# Shaping a nanobody against a PH domain-containing protein

The target is a pleckstrin homology (PH) domain-containing protein, and the sequence here may represent just one of its domains.

Target sequence: MASKKKNLKQATKDVLKDNEEVQYVLSGAYETKSLGTDTVKNGILIATQERLVFYASRLTGYDSESFRYENISSIDSGKKMLGKTLTFYSSGNEVTVKWIQDEEYEDFINYVESKIGKQESSTSALKDDSLDQLKKLKELLDLGAITPEEYDQKKEKLLDL

Starting nanobody (VHH): QGQLVESGGGLVQPGGSLRLSCADAGSTFSSSTMAWYRQAPGKERELVARITRDDSEIYADFVKGRFTISRDNAKSTLYLQMNSLKPEDTAMYYCARIVSSGGSRQVYWGQGTRVTVSA

Residues are numbered sequentially along each chain, without an antibody numbering scheme. One side of the target's site joins the helical residues Lys4, Lys5 and Leu8 to a loop and strand running from Glu21 to Val25. The other side is acidic, with Gln101, Asp102, Glu103 and Glu104 in a loop, and Glu106 and Asp107 in a helix.

Each variant is made from the running best and compared with it. All structures and binding changes are computed predictions, and none has been checked by experiment.

## Tyrosine in place of Arg53, phenylalanine in place of Ser100, valine in place of Ser101

What happens when one CDR2 residue and two CDR3 residues all become more hydrophobic?

Prediction: Predicted affinity decreases sharply, and the starting design remains the running best. The binder's Arg53 originally forms a salt bridge with target Glu103 and a hydrogen bond to the backbone of target Gln101. Ser100 hydrogen-bonds to target Asp107, while Ser101 only grazes target Glu106. The variant cannot be placed reliably. Losing these polar interactions is a plausible cause, though no single mutation can be blamed.

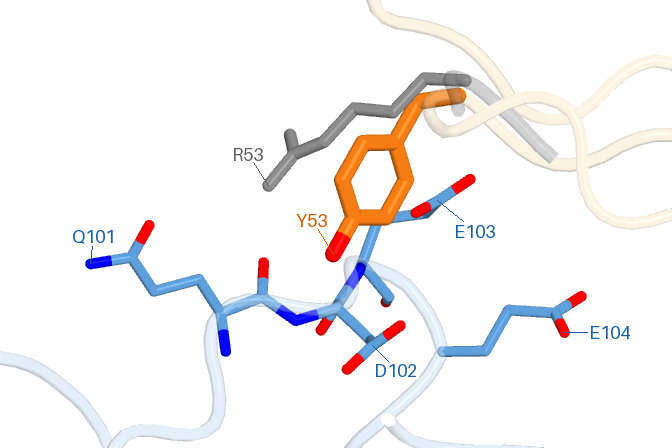
Tyrosine (orange) in place of Arg53 (gray), laid onto the earlier pose beside target Gln101, Asp102, Glu103 and Glu104 (blue). The close-ups each come from a single predicted structure, whose polar contacts are dashed; the discussion ignores those that don't recur across predictions.

## Phenylalanine in place of Ile58

How does an aromatic ring fare at this CDR2 position?

Prediction: The mutation is predicted to impair binding and is set aside. Ile58 lightly brushes target Val22, Gln23, Val25 and Glu104. With Phe58, the nanobody adopts a different pose and the ring finds no lasting partner, suggesting that this design does not readily accommodate it.

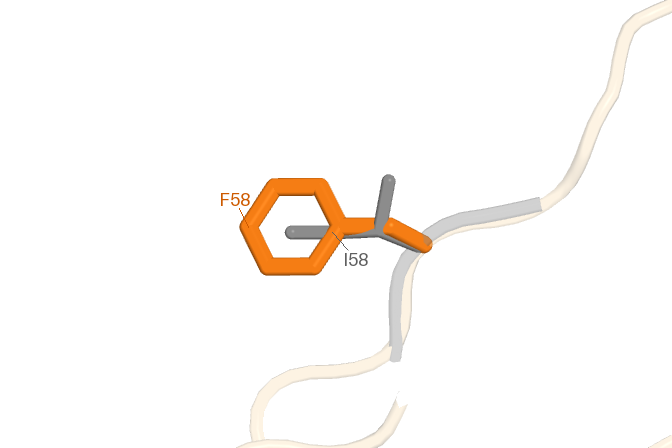
Phenylalanine in place of Ile58, with the old binder laid onto the new pose and no target residue near enough to draw.

## Arginine in place of Gly103

What follows when a flexible CDR3 glycine becomes long and positively charged?

Prediction: This variant is a better predicted binder and becomes the running best. The backbone of Gly103 hydrogen-bonds to target Glu106, whereas Arg103 makes no persistent contact, so the contacts do not explain the gain. General attraction to the nearby acidic surface is one possibility.

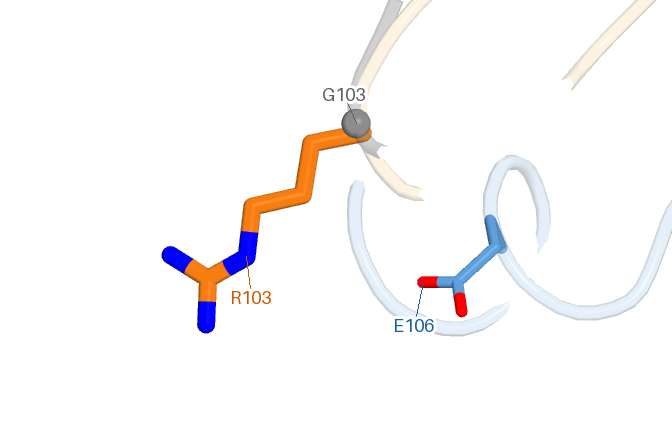
Arginine in place of Gly103, shown with target Glu106.

## Leucine in place of Ser56

Is a hydroxyl or a branched hydrocarbon more suitable at this point in CDR2?

Prediction: Leucine is predicted to improve binding and is carried forward alongside Arg103. Ser56 hydrogen-bonds to the backbone of target Lys5, while Leu56 nestles against target Lys4, Lys5, Leu8 and Val25. Lysine has a long hydrocarbon stem beneath its charge, so these residues can offer a nonpolar surface. Covering it probably outweighs losing the hydrogen bond and some packing by the binder's Asp54 and Ile58.

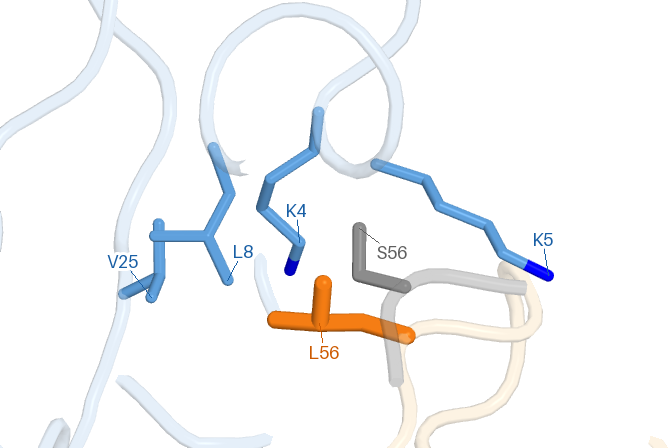
Leucine in place of Ser56, with target Lys4, Lys5, Leu8 and Val25.

## Serine in place of Thr28

Does removing a methyl group in CDR1 matter?

Prediction: Predicted affinity is essentially unchanged, and the running best keeps Thr28. Neither residue engages the target consistently, which probably leaves the methyl group little to contribute.

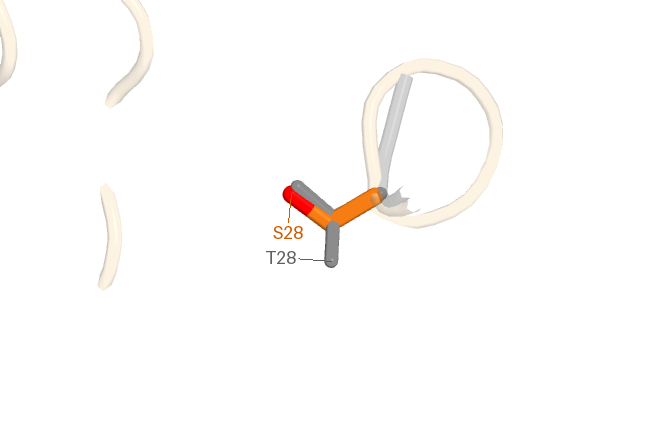
Serine in place of Thr28, with no target residue close enough to show.

## Leucine in place of Ser32

What does a larger, nonpolar side chain do at this CDR1 position?

Prediction: The variant is less likely to bind, by the model, and is dropped. Serine and leucine both merely skim target Glu103, while elsewhere the binder's Leu56 loses its packing against target Lys4. Leucine may add bulk without finding a nonpolar partner, but the local contacts give no clear explanation.

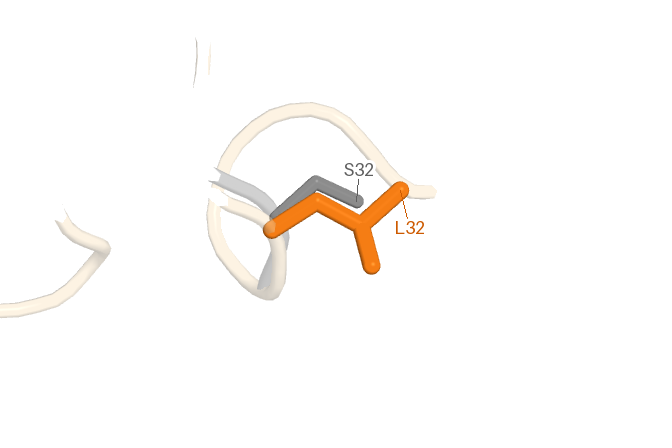
Leucine in place of Ser32, with the old binder laid onto the new pose and no target residue in drawing range.

## Glutamine in place of Arg105

How does a neutral amide compare with a positive charge here in CDR3?

Prediction: Glutamine gives a poorer predicted binder, so Arg105 stays. The salt bridge to target Asp107 becomes a hydrogen bond, and the binder's Thr33 stops resting against target Glu104. The binder's Arg103 gains a salt bridge to target Glu106, apparently too little to compensate. Target Asp107 seems to prefer a charged partner.

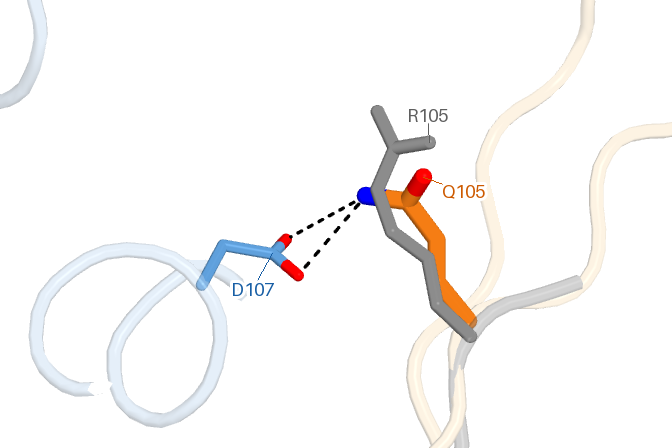
Glutamine in place of Arg105, beside target Asp107.

## Valine in place of Arg50, tyrosine in place of Arg53, lysine in place of Gly102

What if CDR2 gives up two positive charges while CDR3 gains one?

Prediction: Together these mutations are predicted to impair binding severely, and none is kept. In the running best, Arg50 forms a salt bridge with target Glu104, lies against target Tyr24 and hydrogen-bonds to the backbone of target Gln23. Arg53 pairs with target Glu103, and Gly102 scarcely reaches target Glu106. No dependable pose emerges for the variant. Removing the arginines is the likeliest cause, although the three effects are not separated here.

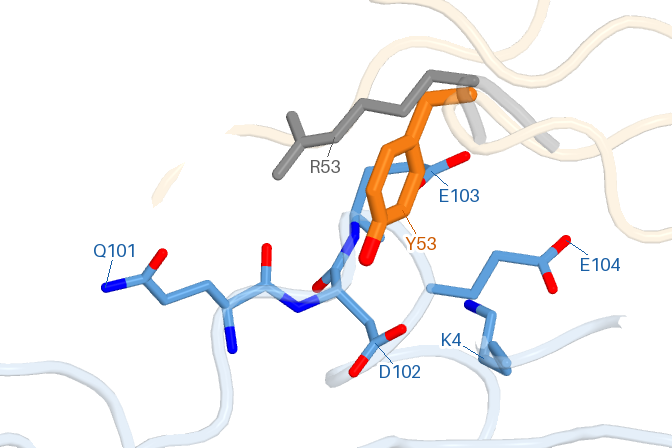
Tyrosine in place of Arg53, laid onto the earlier pose with target Lys4 and Gln101 through Glu104.

## Glutamine in place of Glu57

What is the effect of neutralizing this CDR2 acid while preserving its shape?

Prediction: The variant is about as likely to bind, by the model, and Glu57 stays. Glu57 forms a salt bridge with target Lys5, which Gln57 hardly contacts. The binder's Asp55 picks up a salt bridge to the same lysine, which may offset the loss.

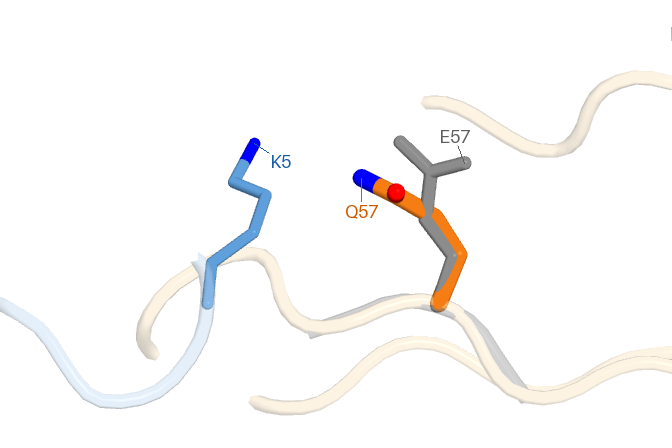
Glutamine in place of Glu57 near target Lys5, with the old binder laid onto the new pose.

## Valine in place of Leu56

Does shortening this hydrophobic side chain make a difference?

Prediction: Predicted affinity holds roughly level, and the running best retains leucine. Valine still meets target Lys4 and Lys5 but no longer packs against Leu8 or Val25, while the binder's Asp54 regains packing against target Lys4. Nonpolar contact with the two lysines may therefore supply much of this position's benefit.

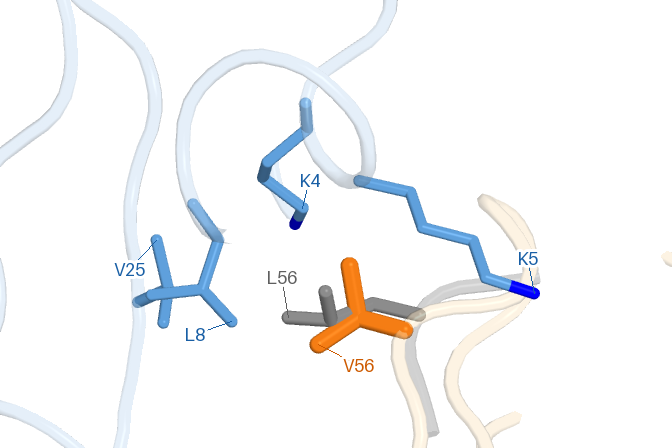
Valine in place of Leu56, with target Lys4, Lys5, Leu8 and Val25.

## Serine in place of Thr28, phenylalanine in place of Ile58, tyrosine in place of Gly102

How do two previously tried mutations behave in the current design, joined by a CDR3 tyrosine?

Prediction: Predicted affinity increases, and all three enter the running best. Phe58 now rests against target Val22 and Gln23, which Ile58 only brushes. Tyr102 lightly touches target Ser77 as well as the Glu106 that glycine grazes, and position 28 still has no stable contact. The binder's Glu57 loses its salt bridge to target Lys5.

The new aromatic packing may help, but no mutation can take sole credit. Phe58 alone is predicted to impair binding in the starting design, so its fit appears to depend on the surrounding sequence.

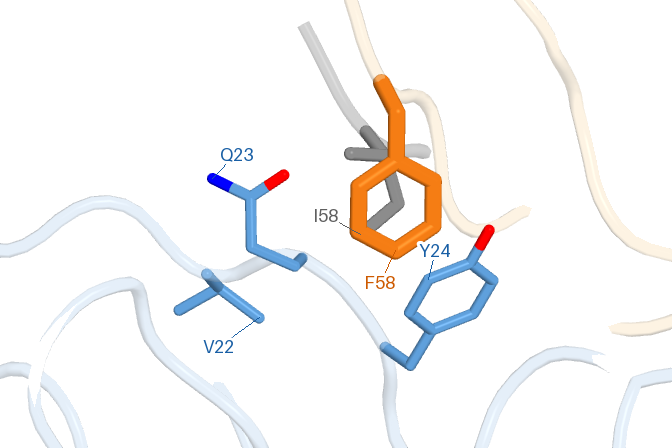
Phenylalanine in place of Ile58, with target Val22, Gln23 and Tyr24.

## Aspartate in place of Ser32

What does a negative charge do at this CDR1 position?

Prediction: The variant is a comparable predicted binder, and Ser32 is retained. Both residues make only glancing contact with target Glu103. Two acids might be expected to repel, but these probably approach too loosely for it to matter.

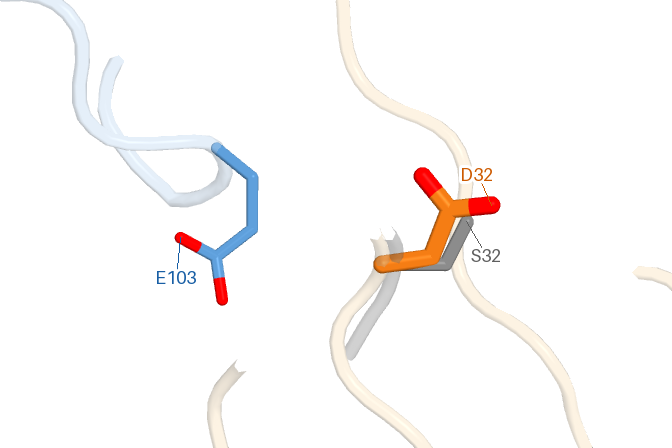
Aspartate in place of Ser32, near target Glu103.

## Phenylalanine in place of Leu56

How does a ring compare with leucine's branched chain?

Prediction: The variant is far less likely to bind, by the model, so Leu56 stays. Phenylalanine contacts the same target residues, Lys4, Lys5, Leu8 and Val25, but the pose shifts. The binder's Arg53 loses its hydrogen bond to the backbone of target Gln101, and Thr33 loses its hold on target Glu104. New contacts from the binder's Thr33 and Thr52 to the acidic loop apparently fail to compensate. The ring seems too bulky to fit without displacing the nanobody.

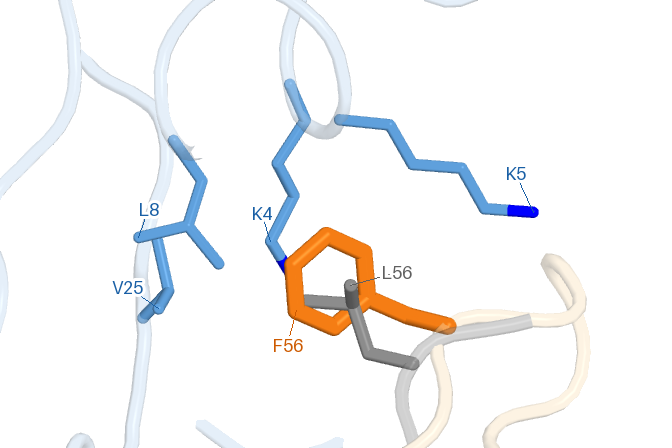
Phenylalanine in place of Leu56, with target Lys4, Lys5, Leu8 and Val25.

## Histidine in place of Tyr102

What changes with a smaller, nitrogen-containing ring in CDR3?

Prediction: The mutation is predicted to leave binding much the same, and Tyr102 remains. Tyrosine's faint contacts with target Ser77 and Glu106 give way to a hydrogen bond from histidine's backbone to Glu106. The backbone of the binder's Asp55 also gains one to target Lys5. Tyrosine's particular ring does not appear essential.

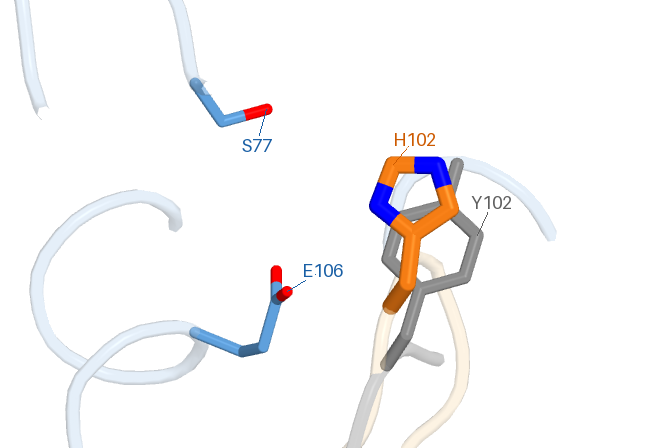
Histidine in place of Tyr102, with target Ser77 and Glu106.

## Asparagine in place of Arg50

How does a short, neutral polar residue fare at this CDR2 position?

Prediction: It makes a much poorer predicted binder, and Arg50 is kept. The variant has no trustworthy placement on the target. Asparagine can form hydrogen bonds, but presumably lacks the reach and charge to link target Gln23, Tyr24 and Glu104 as arginine does. This time the loss traces to position 50 alone.

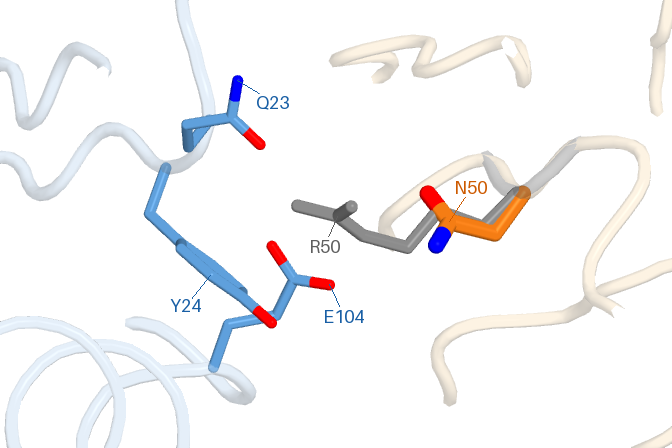
Asparagine in place of Arg50, laid onto the earlier pose with target Gln23, Tyr24 and Glu104.

## Serine in place of Arg105

What happens with a small hydroxyl side chain at this CDR3 position?

Prediction: Predicted affinity decreases, leaving the running best unchanged. Like glutamine, serine hydrogen-bonds to target Asp107 where arginine forms a salt bridge. The binder's Asp55, Ser100 and Ser101 gain contacts with target Lys5, Asp107 and Asn110, respectively. Since two neutral replacements of different sizes both fall short, the charge probably matters.

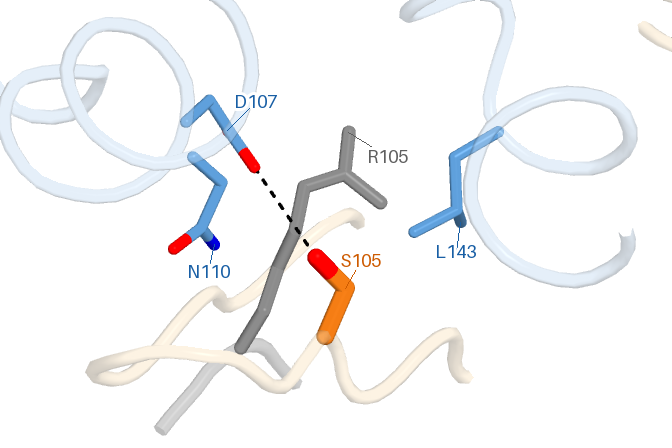
Serine in place of Arg105, with target Asp107, Asn110 and Leu143.

## The overall best and what the target wants

The overall best carries serine in place of Thr28, leucine in place of Ser56, phenylalanine in place of Ile58, tyrosine in place of Gly102 and arginine in place of Gly103. It is a far better predicted binder than the start, and its interface is modelled with moderate confidence.

Final sequence: QGQLVESGGGLVQPGGSLRLSCADAGSSFSSSTMAWYRQAPGKERELVARITRDDLEFYADFVKGRFTISRDNAKSTLYLQMNSLKPEDTAMYYCARIVSSYRSRQVYWGQGTRVTVSA

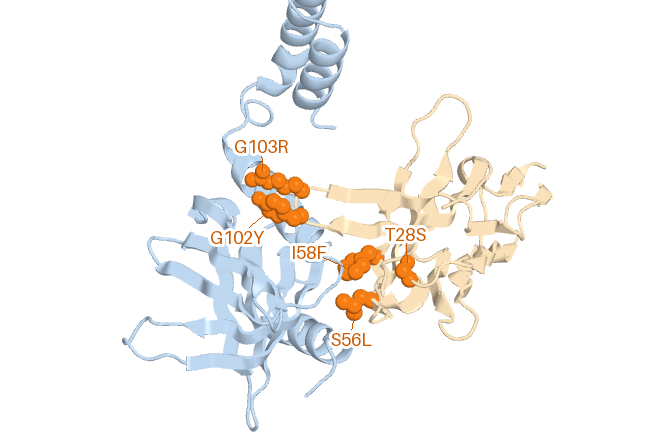
The final complex, with the target pale blue, the binder pale orange and side chains that differ from the start as orange spheres.

The predictions favor arginines facing the acidic surface: binder Arg50 with target Glu104, Arg105 with target Asp107 and probably Arg53 with target Glu103, though Arg53 is only ever changed in combination. Binder Thr33 and Ser100 add hydrogen bonds to this surface, and Asp54 pairs with target Lys4. Arginine is also favored over glycine at binder position 103, despite lacking a consistent partner.

At binder position 56, the predictions favor a medium-sized aliphatic side chain, leucine or valine, against the target's lysines. Phe58 can cover target Val22 and Gln23, but is supported only in combination with other mutations. Binder positions 28, 57 and 102 tolerate the modest swaps tried. The changes to avoid, by the model, are neutral replacements for the salt-bridging arginines, phenylalanine at position 56 and leucine at position 32.